The starting design is an antibody Fv set against a cysteine peptidase family C39 domain-containing protein from Traorella.

Target sequence: MNCGIEVLKRLNELIDTDLTKVICRCEKKLGEKGLCMSDLFEELNLVLPCQAVSSLHLIKKTPYIAFIGFDHHGHYVLVEDVQKKVRVYDPAKGFLKMTKFHFYMIWSKKAIVFML

Starting design: VH: DVQLQESGPSLVKPSQTLSLTCSVTGDSITRGYWSWIRKFPGNRLEYMGYVNSRGNTYYNPSLKSRISITRDTSKNQYYLDLNSVTTEDTATYYCANLRRNYWGQGTLVTVSA VL: DIVLTQSPATLSVTPGNSVSLSCRASQSVSSALHWYQQKSHESPRLLIKYASSRVSGIPSRFRGRGRGTRFRLSINSVETEDFGMYFCQQTLEQPYTFGGGTKLEIK

The predicted pose of the binder on its target:
Amino acid sequence: MNCGIEVLKRLNELIDTDLTKVICRCEKKLGEKGLCMSDLFEELNLVLPCQAVSSLHLIKKTPYIAFIGFDHHGHYVLVEDVQKKVRVYDPAKGFLKMTKFHFYMIWSKKAIVFML
Amino acid sequence: DVQLQESGPSLVKPSQTLSLTCSVTGDSITRGYWSWIRKFPGNRLEYMGYVNSRGNTYYNPSLKSRISITRDTSKNQYYLDLNSVTTEDTATYYCANLRRNYWGQGTLVTVSA
Amino acid sequence: DIVLTQSPATLSVTPGNSVSLSCRASQSVSSALHWYQQKSHESPRLLIKYASSRVSGIPSRFRGRGRGTRFRLSINSVETEDFGMYFCQQTLEQPYTFGGGTKLEIK
């Protein structure tokens, strides 16, 4: 299982833009450690305007892709909704709800946000 | 839960127009791609086309001059019209949203004199 | 149109044994190949998306592999509820197309 690819598959279910070709191209770019964020960003940006951000105040809309984790055990998740709690799709754990504080503590300050 | 339900006549005479409705509950047809797919006797499946969130359509070239897919967002329904049918159009018709993995239960339409 | 050719057309198996179903595309579909099961009087049930990703709730005995033009669906230790039709589908290019199906039946 590759978390970047699984996040793309989930995102493809939630938005209007068809990401099938993005998924296929990203699968070709997988390295031993998975999908690097620059490749993920570049492929997404070909079909869907996006920005790489490192700051919570720059994140205005859901869904967005976030990188979470400590040290070398980080991985991609999809933040699907933010109300009182943060609703997250984690390819390894499934669908999670957590406090904003909990999410902030695990978020590695790397996210890809979408202009739609 | 999301439900797709096909409705329409089960018997249509040759040369007439086959008209079906897909009623969608649990999700809005204002987002995504809403398709028609049919299965012929003998288990051959054919993708017929879609209508999307903006009202744009795609039609399989094999059906292009005969097919129309429309929608009514106020009723959360979308429709299939297939003109000038023949017995070769006898099939089970499904409405579906493939990216979201929604399928209706299917409705058999027989074209017979 | 991209033609998907499934083989065999019919596969007879005793429950408990394992099987492998083949799907070949007339041109590359990369990984945009999906597998469905359809039992009598039911809608198609998506098993595997993008060649190898099992849909949530699908038993682990279903496994997909392949890329490009050659794909397989494996069912380890077939159970009685597995009998029915299996179809592959490509979604790389319109019109989307389906294979002709493999009927999995009890031996």

All structures and binding outcomes here are computed, not measured. The prefixes H: and L: mark the antibody's heavy and light chains, target residues carry no prefix, and numbering runs sequentially along each chain.

The heavy chain meets the target loop from I15 to D18, where H:R99 hydrogen-bonds to the backbone. The light chain lies across the flanking helices, with L:Y50 against K9 and I23, and salt bridges joining L:K49 to E13, L:R67 to E27 and L:E93 to K21. This is our first working design.

What happens with H:G32->K and L:S30->W, when the glycine backbone bonds to D16 and the serine rests against C24? Predicted affinity falls, so neither is kept. Lysine preserves the bond and tryptophan adds contact with R25, leaving the loss unexplained by the contacts.

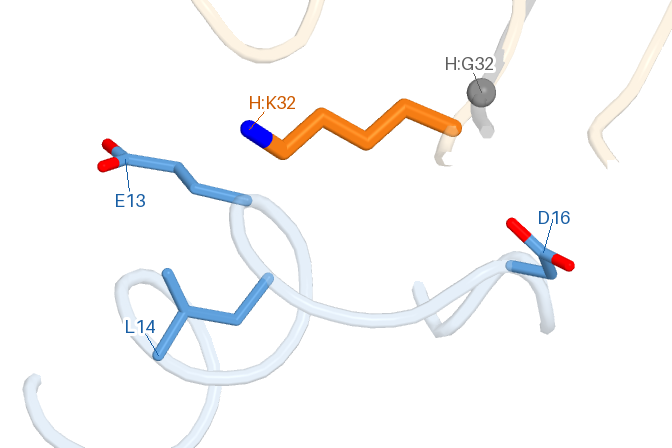
H:G32->K near E13, L14 and D16, with the old residue gray, the new one orange and the target's residues blue. Throughout, dashed lines are the polar contacts of just the one model drawn; some don't hold up in repeat predictions, and the text doesn't count them.

How about H:R100->N, L:A32->W and L:L92->Q? The arginine bonds to the E13 backbone, the alanine grazes T20 and C24, and the leucine leans on K21. This variant is predicted to destabilize the complex greatly and is dropped. No reliable pose emerges, so crowding by tryptophan is only a guess.

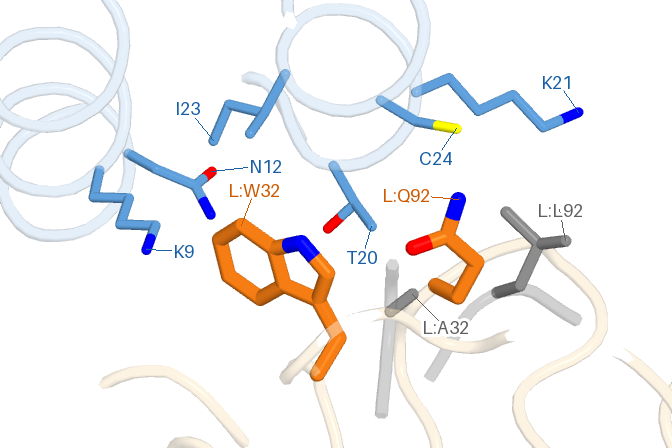
L:A32->W and L:L92->Q near T20, K21 and C24.

What do you expect from H:G32->L, at the D16 contact, with L:Y50->K? The tyrosine lies against K9 and I23 and hydrogen-bonds to N12 and T20. Predicted affinity falls steeply, and the working design stands. The variant cannot be placed with confidence, though lysine is plausibly a poor replacement for a ring beside positive K9.

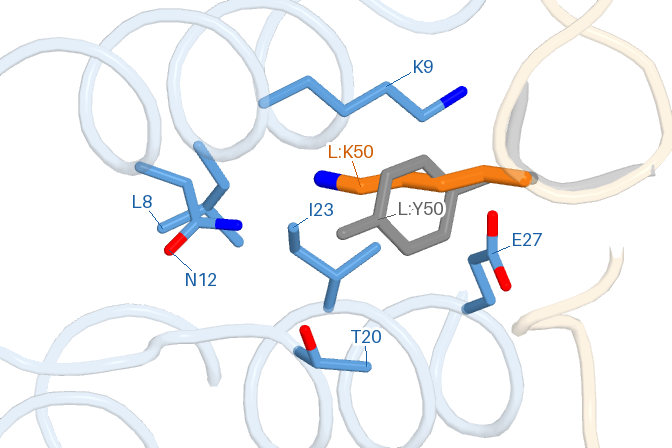
L:Y50->K, overlaid on the working design's pose, near K9, N12, T20 and I23.

Suppose we make H:S53->L and L:T91->K, where the serine bonds to D16 and the threonine just reaches T20? Predicted affinity is about unchanged, and neither is adopted. Leucine now rests on D16, while L:Y50 loses its T20 bond and L:R67 no longer crowds the like charge of K28. Gains and losses may cancel.

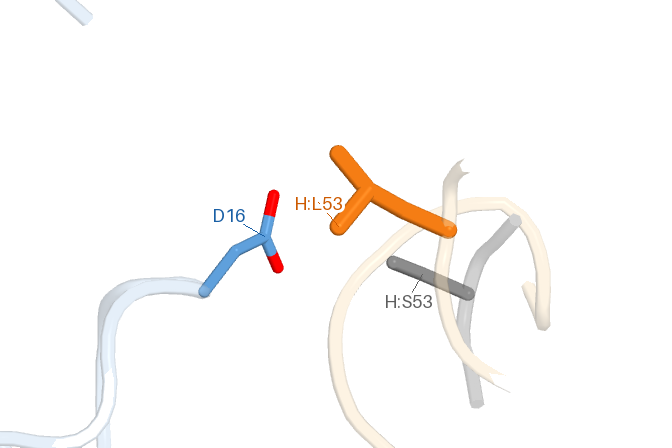
H:S53->L beside D16.

What of H:Y33->R and L:S30->E, replacing a faint touch on D16 and packing against C24? The pair is predicted to stabilize the complex and enters the working design. Arginine forms salt bridges with D16 and D18, and glutamate with K28. L:Y96 gains a bond to D18, although some bonds elsewhere lapse. Matching charges probably helps, but neither substitution is tested alone.

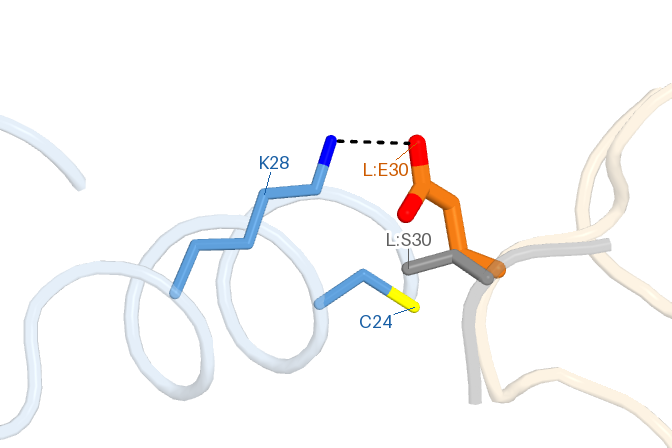
L:S30->E beside C24 and K28.

How do H:R99->V and L:Y50->S fare? The arginine bonds to the backbones of N12, I15, D16 and T17, and the tyrosine contacts K9, N12 and I23. Predicted affinity falls, and both are discarded. Valine only packs against N12 and E13, and serine finds no lasting partner. H:R33 takes over some loop bonds, perhaps cushioning the loss.

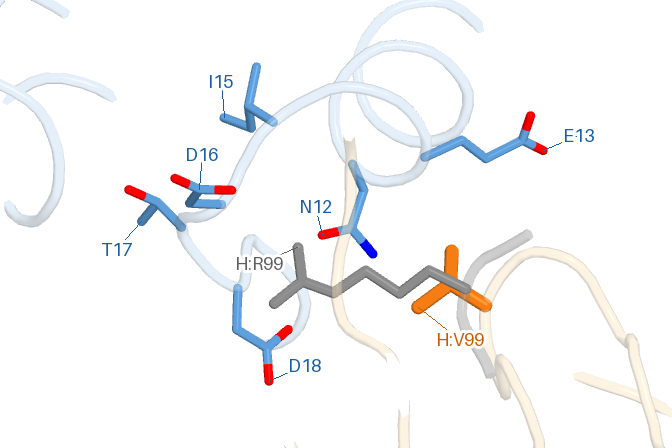
H:R99->V near N12, E13 and I15 through D18.

Does length matter in L:E30->D and L:E93->D, where the glutamates pair with K28 and K21? Predicted affinity holds roughly level, and the glutamates stay. Both aspartates make the same salt bridges, suggesting that charge counts for more than reach here.

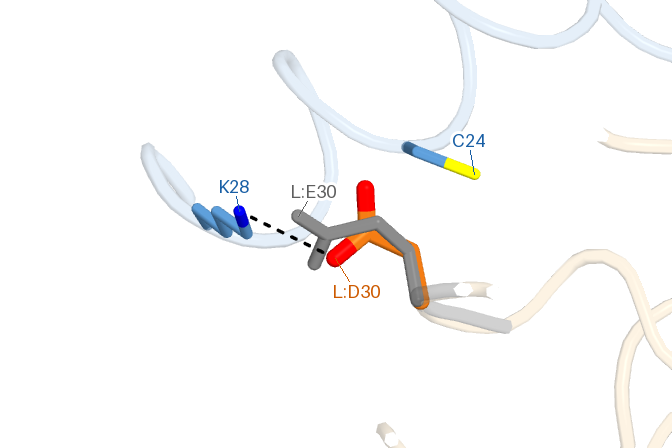
L:E30->D beside C24 and K28.

What follows from H:G32->Y, H:R33->N and H:R100->T? The glycine now skims I15 and D16, H:R33 pairs with D16 and D18, and H:R100 holds the E13 backbone. The set is predicted to destabilize the complex and is left behind. Tyrosine spreads over E13 through D16, but the arginines' bonds vanish, as does the L:E93 bridge, which may outweigh the new packing.

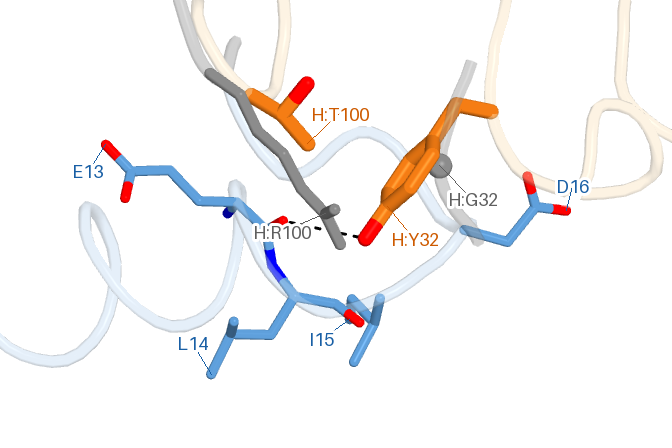
H:G32->Y and H:R100->T near E13 through D16.

And H:R99->H, L:E30->W and L:K49->R, at residues that engage the loop backbone, K28 and E13 respectively? Predicted affinity falls sharply, so none survives. The E13 bridge persists, but histidine reaches only N12, and tryptophan trades the K28 bridge for packing against K21 and R25. The missing polar contacts are the likely cost.

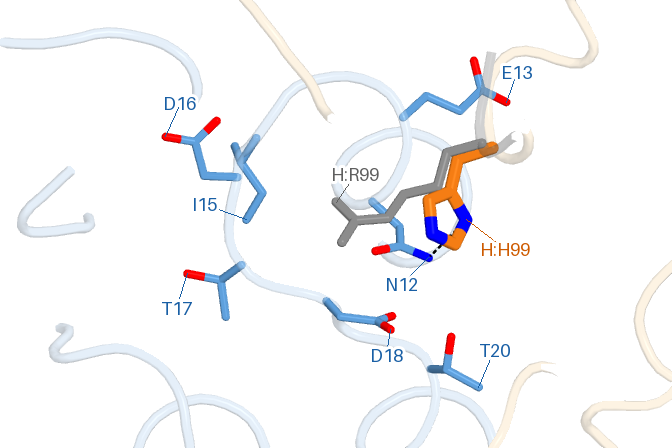
H:R99->H near N12 and I15 through D18.

Which way do H:R33->T and L:S53->D take us, given the arginine's bridges to D16 and D18 and the serine's bond to K9? Predicted affinity rises, and both join the working design. Threonine hardly meets D16, while aspartate bridges to K9 despite negative E6 nearby. The new pair may be valuable, or the arginine's bridges worth less than they look.

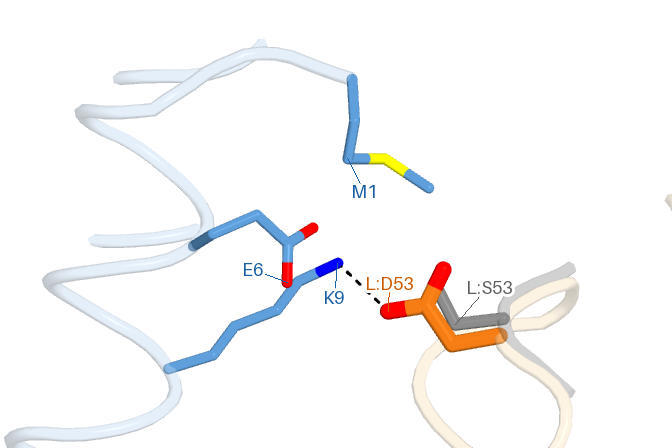
L:S53->D beside M1, E6 and K9.

What if H:T33->Y and L:D53->S restore starting residues, alongside L:T91->S? The threonines brush D16 and T20, and the aspartate pairs with K9. The variant is predicted to destabilize the complex and is set aside. L:S53 hydrogen-bonds to E6 and K9, probably a weaker arrangement than the salt bridge, and L:Y96 loses its bond to D18.

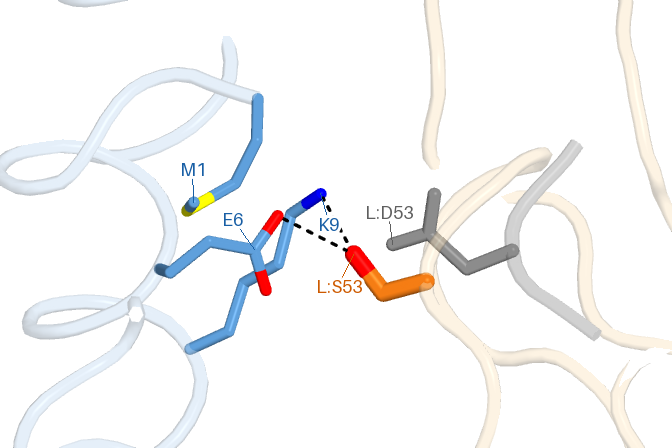
L:D53->S beside M1, E6 and K9.

How would you judge H:R100->K, L:S31->K and L:T91->E? The arginine bonds to the E13 backbone, the serine bonds to E27, and the threonine grazes T20. There is a large fall in predicted affinity, and we keep the working design. All the new side chains make only glancing contact, and L:K31 forms no bridge to E27. The lost hydrogen bonds may be responsible.

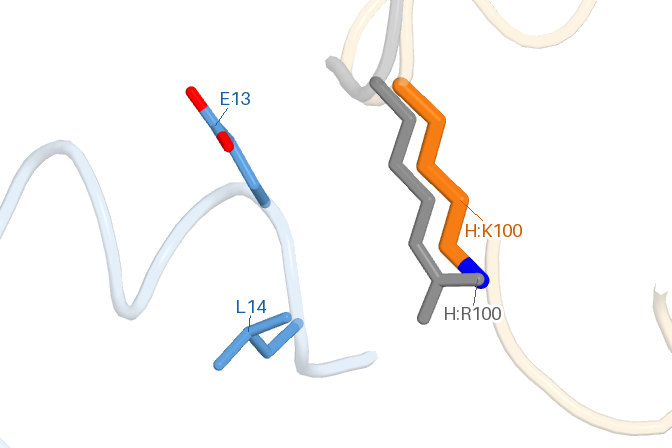
H:R100->K beside E13 and L14.

What comes of H:S53->G, H:R54->N and L:T91->S? The serine bonds to D16 through backbone and side chain, the arginine skims D16 and L116, and the threonine skims T20. Together they are predicted to stabilize the complex, and all are carried forward. Glycine keeps the backbone bond, asparagine bonds to D16 through both backbone and side chain, and L:S91 stays marginal. Fuller bonding around D16 is a plausible reason.

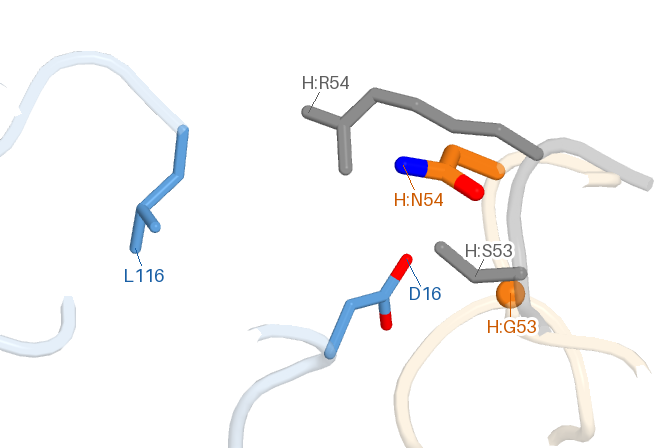
H:S53->G and H:R54->N near D16 and L116.

Where do L:D53->Y and L:S91->N lead, starting from a bridge to K9 and slight contact with D18 and T20? Predicted affinity falls a long way, and both are rejected. Tyrosine lies against K9, asparagine bonds to T20, and H:R100 loses a bond to the L14 backbone. Giving up the charge pair probably contributes.

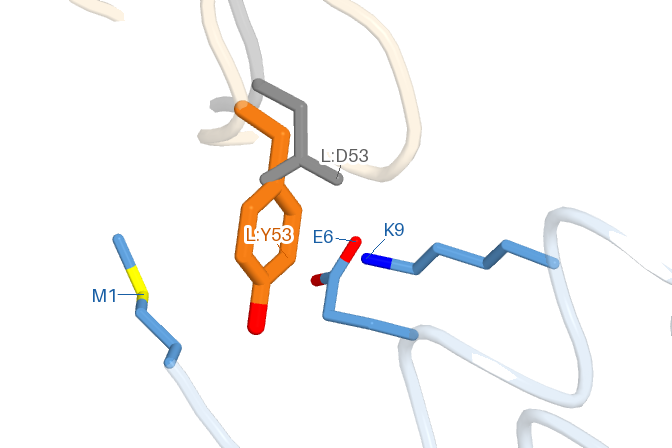
L:D53->Y beside M1, E6 and K9.

What about H:G32->L, H:R99->L and L:Y96->F, at residues that bond to D16, the loop backbone and D18? This variant is predicted to destabilize the complex severely and goes no further. There is no dependable pose to inspect, but none of the new side chains can hydrogen-bond, which likely suits this polar loop badly.

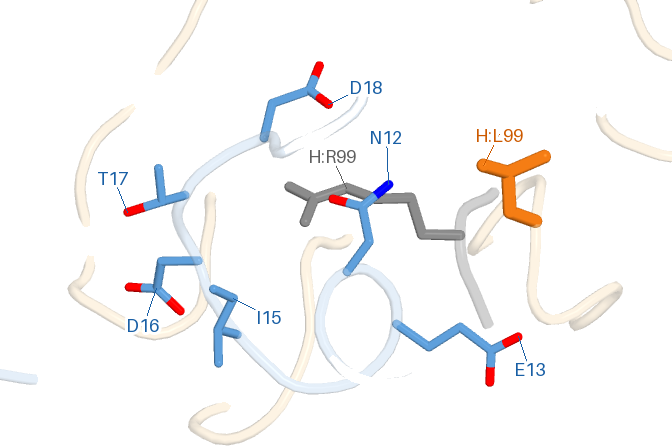
H:R99->L, overlaid on the working design's pose, near N12 and I15 through D18.

How does the complex respond to H:R31->H and L:E30->R, where the arginine bonds to the T62 backbone and the glutamate pairs with K28? Predicted affinity falls, leaving the working design as it is. Histidine loses T62, and L:R30 puts a positive charge beside K28, presumably turning attraction into repulsion.

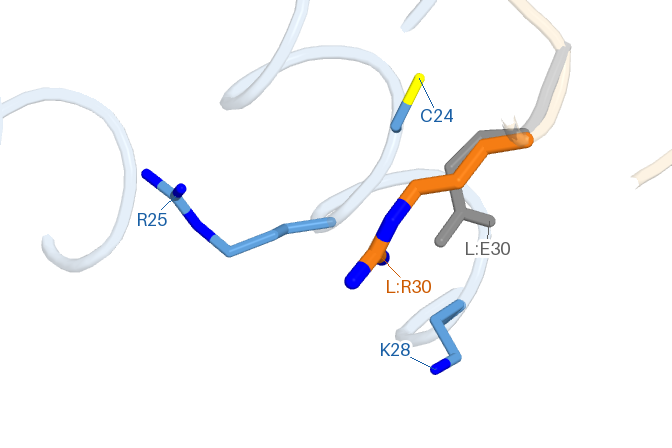
L:E30->R near C24, R25 and K28.

What do H:G32->P, H:T33->V and L:L92->A do? The glycine backbone bonds to D16, the threonine brushes D16, and the leucine now only grazes T20, K21 and C24. They are predicted to destabilize the complex and are not retained. Proline packs against L14 and I15 but has no backbone NH to donate, and valine and alanine touch little. Losing the glycine's bond and the L:E93 bridge may explain the result.

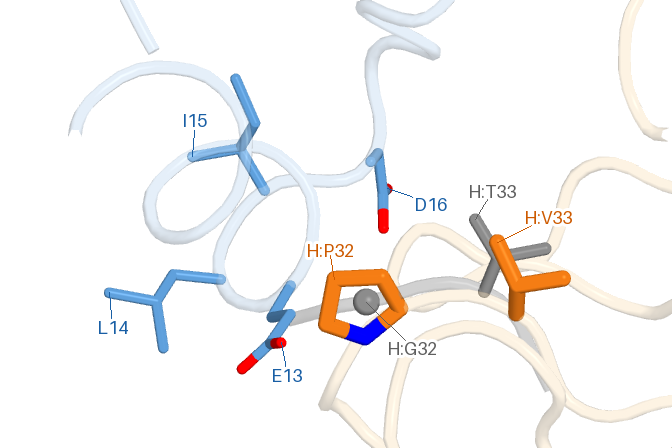
H:G32->P and H:T33->V near E13 through D16.

What is your guess for H:G53->H, H:R99->K and L:D53->Q? The glycine bonds to D16, the arginine grips the loop backbone and rests on D18, and the aspartate pairs with K9. Predicted affinity falls heavily, and none is kept. Lysine preserves the backbone bonds but leaves D18, histidine only packs against D16, and glutamine offers K9 and E6 neutral hydrogen bonds. Several losses probably add up.

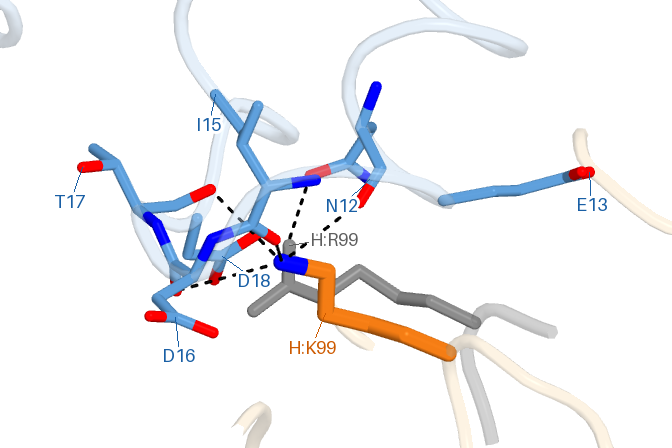
H:R99->K near N12 and I15 through D18.

The best design overall therefore carries H:Y33->T, H:S53->G, H:R54->N, L:S30->E, L:S53->D and L:T91->S. Its predicted affinity is far above that of the start, and its interface is modelled with confidence.

Final design: VH: DVQLQESGPSLVKPSQTLSLTCSVTGDSITRGTWSWIRKFPGNRLEYMGYVNGNGNTYYNPSLKSRISITRDTSKNQYYLDLNSVTTEDTATYYCANLRRNYWGQGTLVTVSA VL: DIVLTQSPATLSVTPGNSVSLSCRASQSVESALHWYQQKSHESPRLLIKYASDRVSGIPSRFRGRGRGTRFRLSINSVETEDFGMYFCQQSLEQPYTFGGGTKLEIK

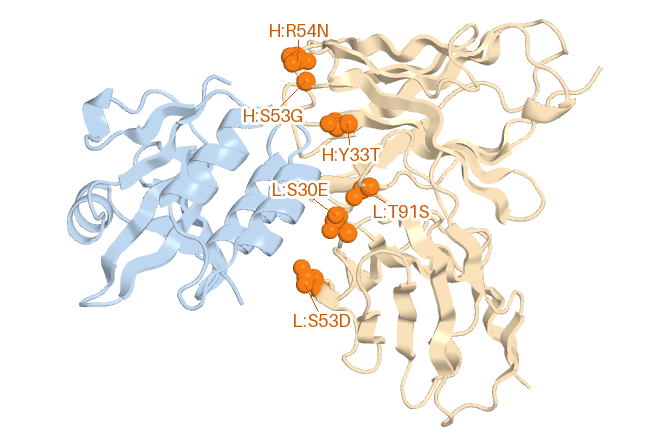
The whole final complex, with the target pale blue, the binder pale orange and side chains that differ from the start as orange spheres.

So what does this target want? Substitutions come in groups here, so single-position lessons are inferences. At the loop, the predictions favor hydrogen-bond donors: H:R99 and H:R100 on the target backbone, H:G32, H:G53 and H:N54 around D16, and L:Y96 at D18. Along the helices they favor the aromatic L:Y50, the small polar L:S31 at E27, and acids at L:30, L:53 and L:93 facing K28, K9 and K21. They argue against replacing either of those arginines, even with lysine, against filling in H:G32 or placing positive charge by K28, and against trading the light chain's salt bridges for bulky rings.